Biochemist: What surface does this 66-residue minibinder cover on its target, a DUF1257 domain-containing protein?

Target: MSHFSTLRTKITESEILKSSLRDLGINVKTEADVRGYNGQRVRADIVAVLDGEYDLGWSRNADGTFDLIADLWGVAKKHNQTELINSINQKYAVNKTLAEVKRPGLQNANVKLVVQK

Starting binder: ESEILERIMAIARAMMAGGQSNGTKIELEITLPDGETFRFVYDAEDKRIRIRGDDFEIDLDAVDEQ

Predicted starting complex, target first:
Amino acid sequence: MSHFSTLRTKITESEILKSSLRDLGINVKTEADVRGYNGQRVRADIVAVLDGEYDLGWSRNADGTFDLIADLWGVAKKHNQTELINSINQKYAVNKTLAEVKRPGLQNANVKLVVQK
Amino acid sequence: ESEILERIMAIARAMMAGGQSNGTKIELEITLPDGETFRFVYDAEDKRIRIRGDDFEIDLDAVDEQ
């Protein structure tokens, strides 16, 4: 039995997810264990190494989207887990938007981006 | 030409990729080298994205229960 929850996401681009985590100052590991309750561990493709004893992980599904895998009760001990996950998802959307803008045809455009909460 | 529309829609989809965030607003303004300007406004609470160019305006809904 595991305290790990699995939540579907709309994330598809692993490199954009990793850069988004780094933009938020979060240490990233690949193909590593996600730390959970009572020393439990689950393997994930991408791991956000958080302060404390609990991590967030993401693993790609067959359909190309990532599932979020974490012991969210444990993460909540040191973090507002909802705000943290929302910040990651927002940064991902911003970075994916910028990547889309930089594709050939718009790469020389002047871009102004404003994000508000 | 439909290529610019495809790029506009791809950008709009990317802006929505974070899901329905509480209270989050994203504004994007793109100015091309020829001076043409595109403005995207996404408001997660309104579940709408507004796209405005020099000669057009598009207003899109995100539908929860599609």
């Amino acid at each position: 039995m595991s305290h790990f929850s699995t939540l579907r996401t709309k994330i598809t681009e692993s490199e954009i997810l990793k850069s988004s985590l780094r933009d938020l100052g979060i240490n990233v590991k690949t193909e590593a264990d996600v730390r959970g309750y009572n020393g439990q561990r689950v393997r994930a493709d991408i791991v956000a190494v958080l302060d404390g004893e609990y991590d967030l992980g993401w693993s790609r599904n067959a359909d190309g989207t990532f599932d979020l895998i974490a012991d969210l009760w444990g993460v909540a001990k040191k973090h507002n887990q909802t705000e943290l996950i929302n910040s990651i998802n927002q940064k991902y959307a911003v970075n994916k938007t910028l990547a889309e803008v930089k594709r050939p045809g718009l790469q020389n455009a002047n871009v102004k981006l404003v994000v508000q909460k | 030409e439909s290529e610019i529309l495809e790029r506009i829609m791809a950008i709009a989809r990317a802006m929505m990729a974070g899901g329905q965030s509480n209270g989050t607003k994203i504004e994007l303004e793109i100015t091309l080298p020829d001076g043409e300007t595109f403005r995207f406004v996404y408001d997660a609470e309104d579940k709408r994205i507004r796209i405005r160019g020099d000669d057009f305006e598009i207003d899109l809904d995100a539908v929860d229960e599609q």

Structural biologist: It covers a helix, loop and strand near the target's C-terminus. The binder's first helix lies against the helix and loop, while its first strand pairs with the target's strand. All structures and binding effects here are computed rather than measured. Each mutant is compared with the parent, the best binder so far.

Biochemist: What does R7Q/E29K do to the binder?

Structural biologist: Helix residue R7 forms a salt bridge with target E100, hydrogen-bonds to the target backbone and rests against target R103 and L106. Strand residue E29 pairs its backbone with target K112. Predicted affinity falls sharply, and the mutant cannot be placed reliably. Losing the salt bridge or putting lysine near K112 might contribute.

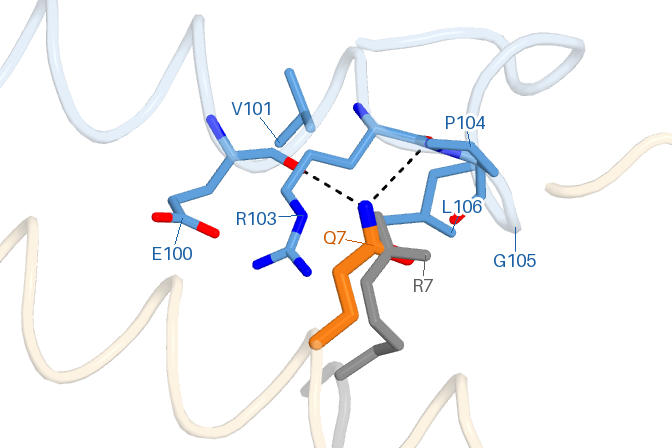
R7Q near target E100, R103 and L106, with the old side chain gray, the new one orange and target residues blue. Only one of the repeated predictions is pictured each time, with dashes for its possible hydrogen bonds; the text follows the consensus of the predictions, so the two can differ.

Biochemist: And R7M/A17T/K25E/P33N?

Structural biologist: Besides R7, this changes helix residue A17 against target Y92, strand residue K25 paired with target Q116, and loop residue P33 against target N108. There is a large fall in predicted affinity, with no dependable structure to show which change matters.

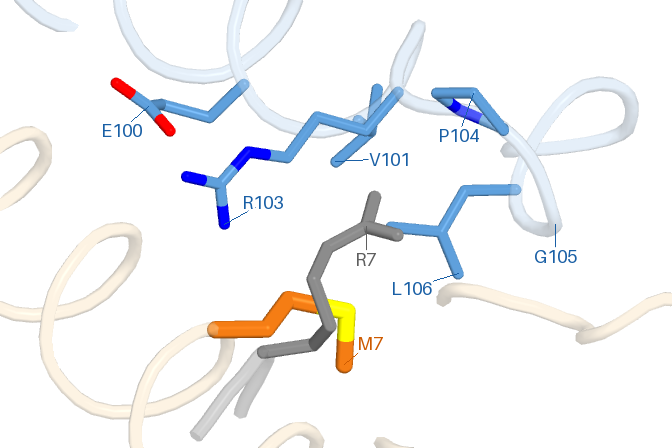
R7M beside target E100, R103 and L106.

Biochemist: What about A17L/E27D/L32F?

Structural biologist: A17 touches target Y92. On the strand, E27 pairs with target V114, and L32 grazes target L106 and A109. Predicted affinity falls. The new contacts are uncertain, but aspartate is generally a poor strand former, which could weaken the pairing.

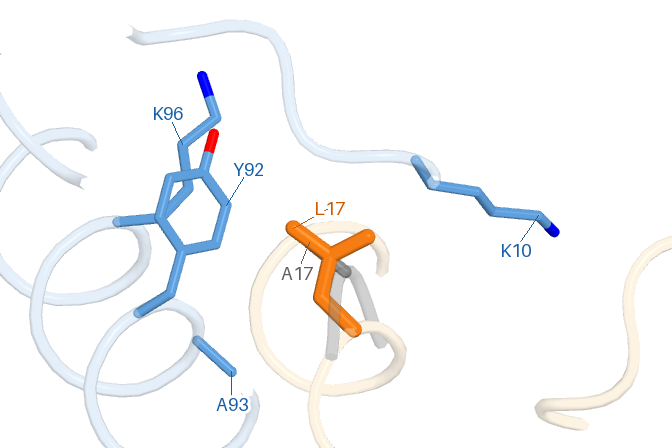
A17L beside target Y92, A93 and K96.

Biochemist: How does A17S/E29T fare?

Structural biologist: The old residues meet target Y92 and K112, respectively. Predicted affinity rises, making this the parent. S17 still touches Y92, and T29 keeps the backbone pairing, so the contacts don't explain the gain. Threonine's preference for strands may help, though neither change is tested alone.

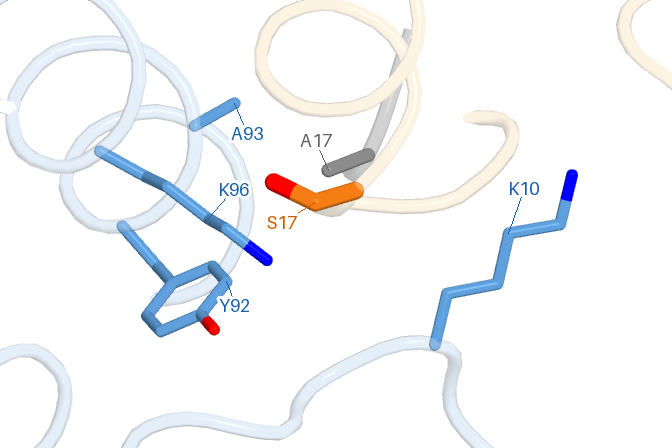
A17S beside target Y92, A93 and K96.

Biochemist: What happens with I11V/S17A/E27T/L28A?

Structural biologist: Helix residue I11 lies against target E100 and V101, and strand residue L28 against target V101 and L113. S17 and E27 meet target Y92 and V114. Predicted affinity falls steeply. No clear binding mode emerges, but shortening I11 and L28 plausibly hollows out the hydrophobic contact around V101.

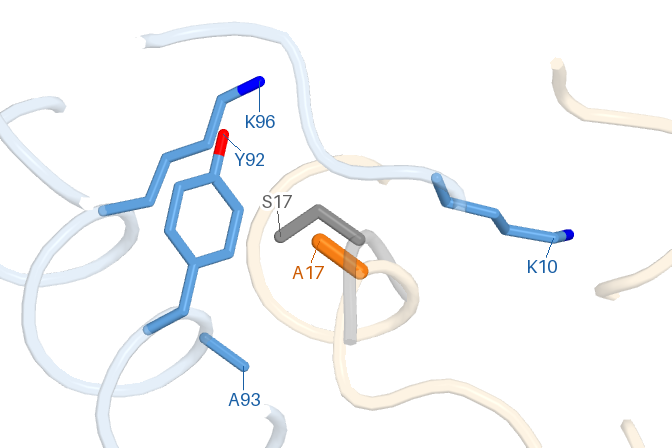
S17A near target Y92 and K96.

Biochemist: And M15Q/T24N/T31L?

Structural biologist: Helix residue M15 rests on target T97 and hydrogen-bonds to it through its own backbone. On the strand, T24 touches target Q90 and T31 pairs with target N110. This mutant's predicted affinity falls far below the parent's, and its placement is unresolved. Polar glutamine may be a poor substitute for methionine's nonpolar surface.

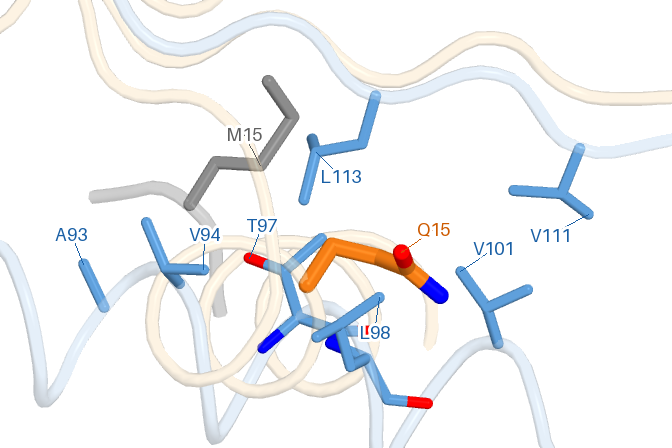
M15Q, laid onto the earlier design's pose, near target V94, T97 and L113.

Biochemist: What of R7F/N22D/T29Q/A62L?

Structural biologist: R7 bridges to target E100, and T29 pairs with target K112. In the binder's loops, N22 brushes target N86 and the A62 backbone hydrogen-bonds to target K10. Predicted affinity falls heavily. Giving up T29 might contribute, but without a trustworthy complex the cause stays open.

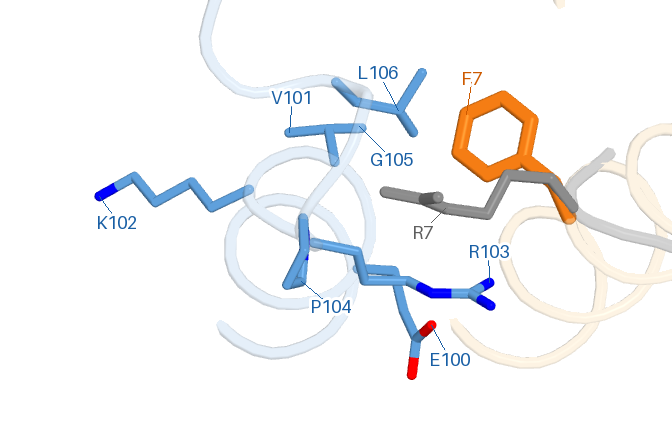
R7F near target E100, R103 and L106.

Biochemist: What does K25E/I26K do?

Structural biologist: K25 pairs with target Q116, while I26 lightly contacts target A93, V94, L113 and V114. The fall in predicted affinity is large. The geometry is uncertain, though a charged lysine probably suits those nonpolar neighbors poorly. K25E could also contribute.

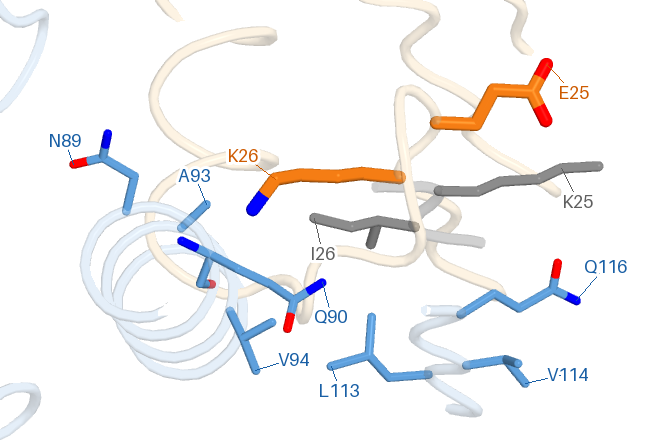
K25E/I26K, laid onto the earlier design's pose, near target V94, L113 and Q116.

Biochemist: And R7Y/E27L/L28E/V63G?

Structural biologist: R7 bridges to target E100, E27 pairs with target V114, L28 meets target V101 and L113, and loop residue V63 skims target K10. Predicted affinity falls sharply, leaving no reliable arrangement. Burying glutamate in place of L28 is a likely cost, though it isn't isolated.

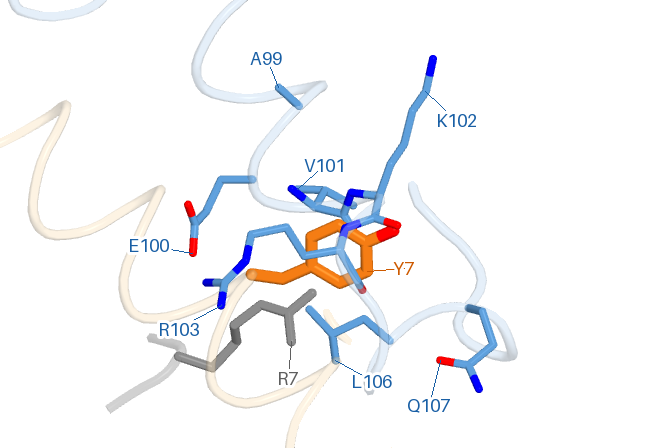
R7Y, laid onto the earlier design's pose, near target E100, R103 and L106.

Biochemist: How about M16V/I30V?

Structural biologist: Both make only glancing contacts: helix residue M16 with target K10, and strand residue I30 with target L106 and A109 through V111. Predicted affinity is essentially unchanged, so the parent stays. V16 still brushes K10, and V30 grazes target V101, A109 and N110. Such loose contacts seem to tolerate smaller nonpolar residues.

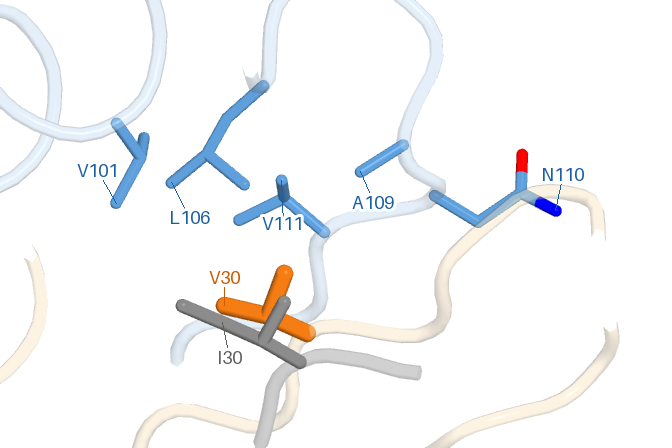
I30V among target V101, L106, A109 and V111.

Biochemist: What comes of M15S/G23K/T24V/L32F?

Structural biologist: M15 and T24 touch target T97 and Q90. Loop residue G23 just reaches target Q116 and K117, as L32 does target L106 and A109. Predicted affinity falls a long way, with no credible placement. Serine, like glutamine earlier, may fail to replace methionine's packing, but both come with other changes.

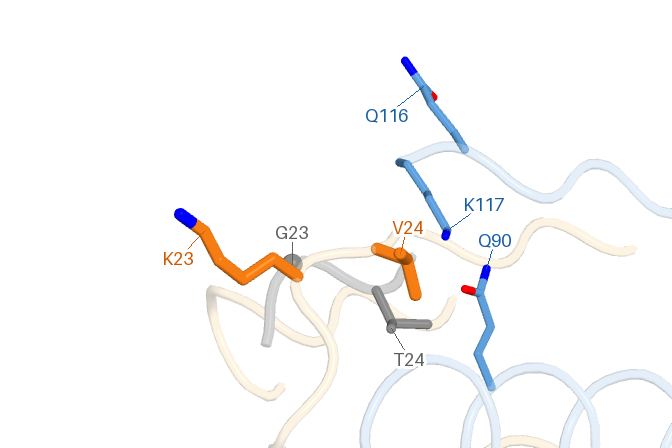
G23K/T24V near target Q90, Q116 and K117.

Biochemist: And R7W/S21V/E27T?

Structural biologist: R7 bridges to target E100 but also sits near the target's positively charged R103. Loop residue S21 brushes target N86, and E27 pairs with target V114. Predicted affinity rises, and all these changes carry forward.

W7 gives up the salt bridge and hydrogen bonds but lies against R103 and target L106. V21 has no lasting contact, T27 keeps the pairing, and binder I26 and I30 settle against target L113 and L106. Tryptophan may offer broad packing without charge repulsion, while threonine may steady the strand. The salt bridge looks dispensable, so the earlier losses involving position 7 could reflect poorer fit or the accompanying changes.

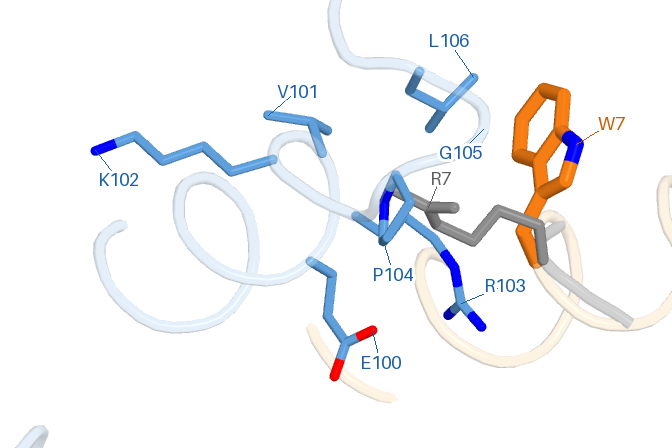
R7W beside target E100, R103 and L106.

Biochemist: What about W7R/I11V/Q20R/L28A?

Structural biologist: W7 covers target R103 and L106, I11 and L28 share target V101, L28 also meets target L113, and loop residue Q20 grazes target N86. A steep fall in predicted affinity follows. The complex is poorly defined, but I11V and L28A recur together, again suggesting lost hydrophobic packing.

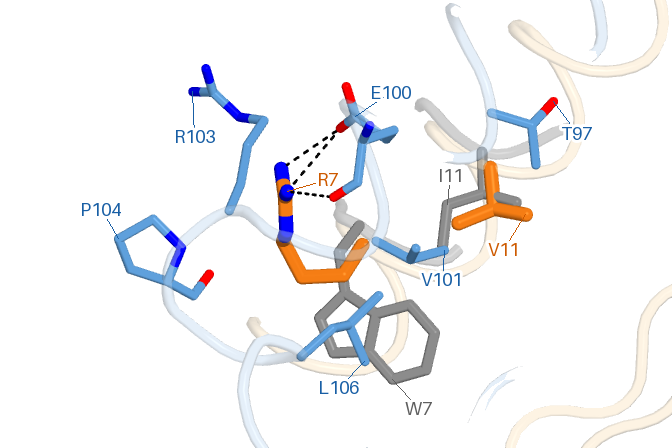
W7R/I11V near target E100, V101, R103 and L106.

Biochemist: How does G18V/T24I/L28A/I30Y compare?

Structural biologist: Loop residue G18 skims target N89 and A93, T24 hydrogen-bonds to target Q90, L28 meets target V101 and L113, and I30 touches target L106. Predicted affinity falls greatly. With no dependable structure, a cavity at binder position 28 and crowding at 18 or 30 remain only possibilities.

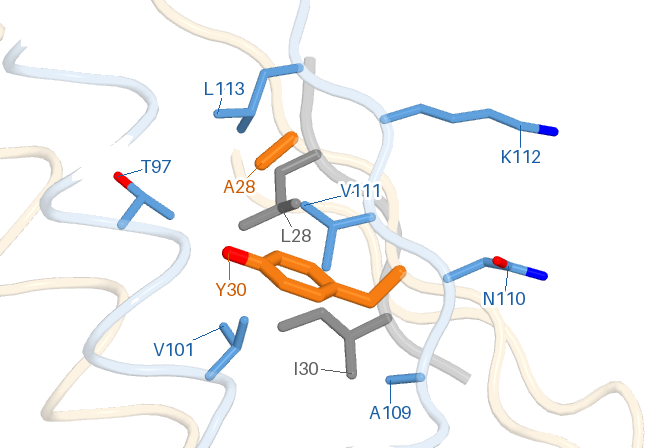
L28A/I30Y near target V101, V111 and L113.

Biochemist: And N22P/K25I/D34S/K47Q?

Structural biologist: K25 pairs with target Q116. Loop residues N22 and D34, and K47 on the third strand, have no persistent target contact. This mutant becomes the parent, as predicted affinity rises. I25 keeps the pairing, P22 brushes target N86, and Q47 brushes target K10, while binder T24 loses its contact with target Q90. Isoleucine may favor the strand and proline may stiffen the preceding loop, but the credit can't be divided.

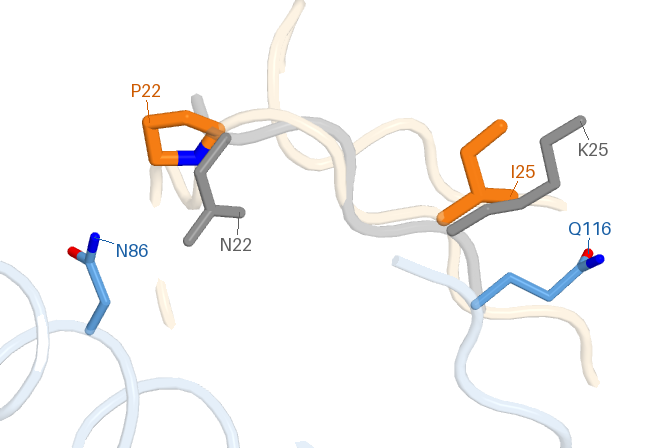
N22P/K25I near target N86 and Q116.

Biochemist: What does I11V/F40L/F56M/V63E do?

Structural biologist: I11 touches target V101, whereas F40 on the second strand and loop residues F56 and V63 make no steady contact. Predicted affinity falls sharply. V11 touches target E100 and V101, and W7 gains a hydrogen bond to the E100 backbone, but binder S17 and I30 lose their packing against target Y92 and L106. Trimming I11 or replacing the phenylalanines may shift how the binder's helix and sheet fit together.

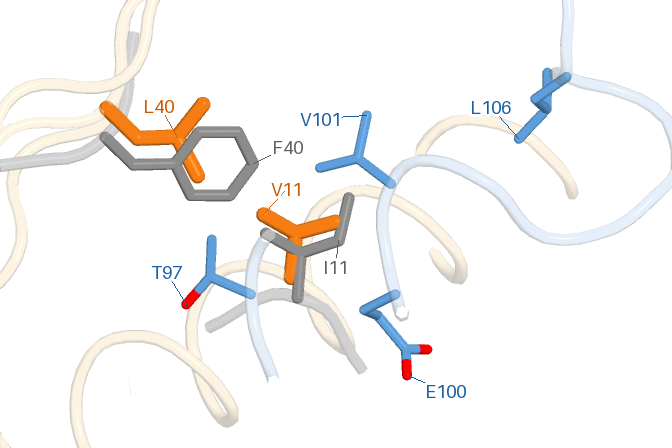
I11V/F40L with target T97, E100, V101 and L106.

Biochemist: Which design is best overall?

Structural biologist: The one carrying R7W/A17S/S21V/N22P/K25I/E27T/E29T/D34S/K47Q. Its predicted affinity is far above the starting binder's, and its interface is modelled with confidence.

Final binder: ESEILEWIMAIARAMMSGGQVPGTIITLTITLPSGETFRFVYDAEDQRIRIRGDDFEIDLDAVDEQ

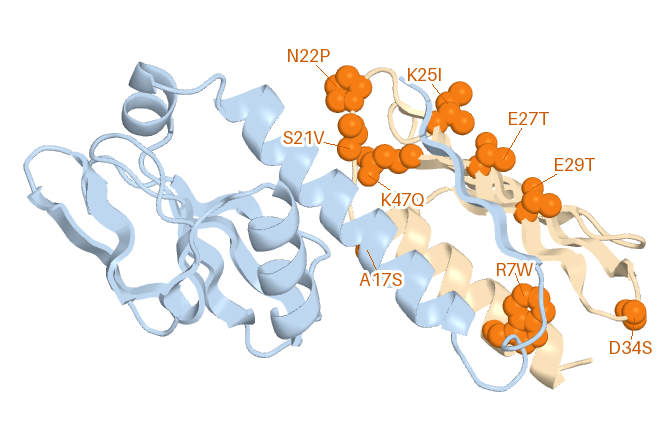
The final complex, with the target pale blue, the binder pale orange and side chains that differ from the start as orange spheres.

Biochemist: So what does this target want from a binder?

Structural biologist: The predictions favor a strand whose positions 25, 27, 29 and 31 pair with target Q116, V114, K112 and N110. These are backbone bonds, and strand-favoring isoleucine or threonine appears to suit them. Between them, nonpolar I26, L28 and I30 cover target V115, L113 and L106.

On the binder's helix, they favor tryptophan at 7 against target R103 and L106, isoleucine at 11 against target V101, alanine at 14 and methionine at 15 against target T97, and a small residue such as serine at 17 beside target Y92.

They argue against shrinking binder I11 or L28, placing charge at 26 or 28, and making 15 polar. Since every mutant combines changes, each of these preferences remains an inference.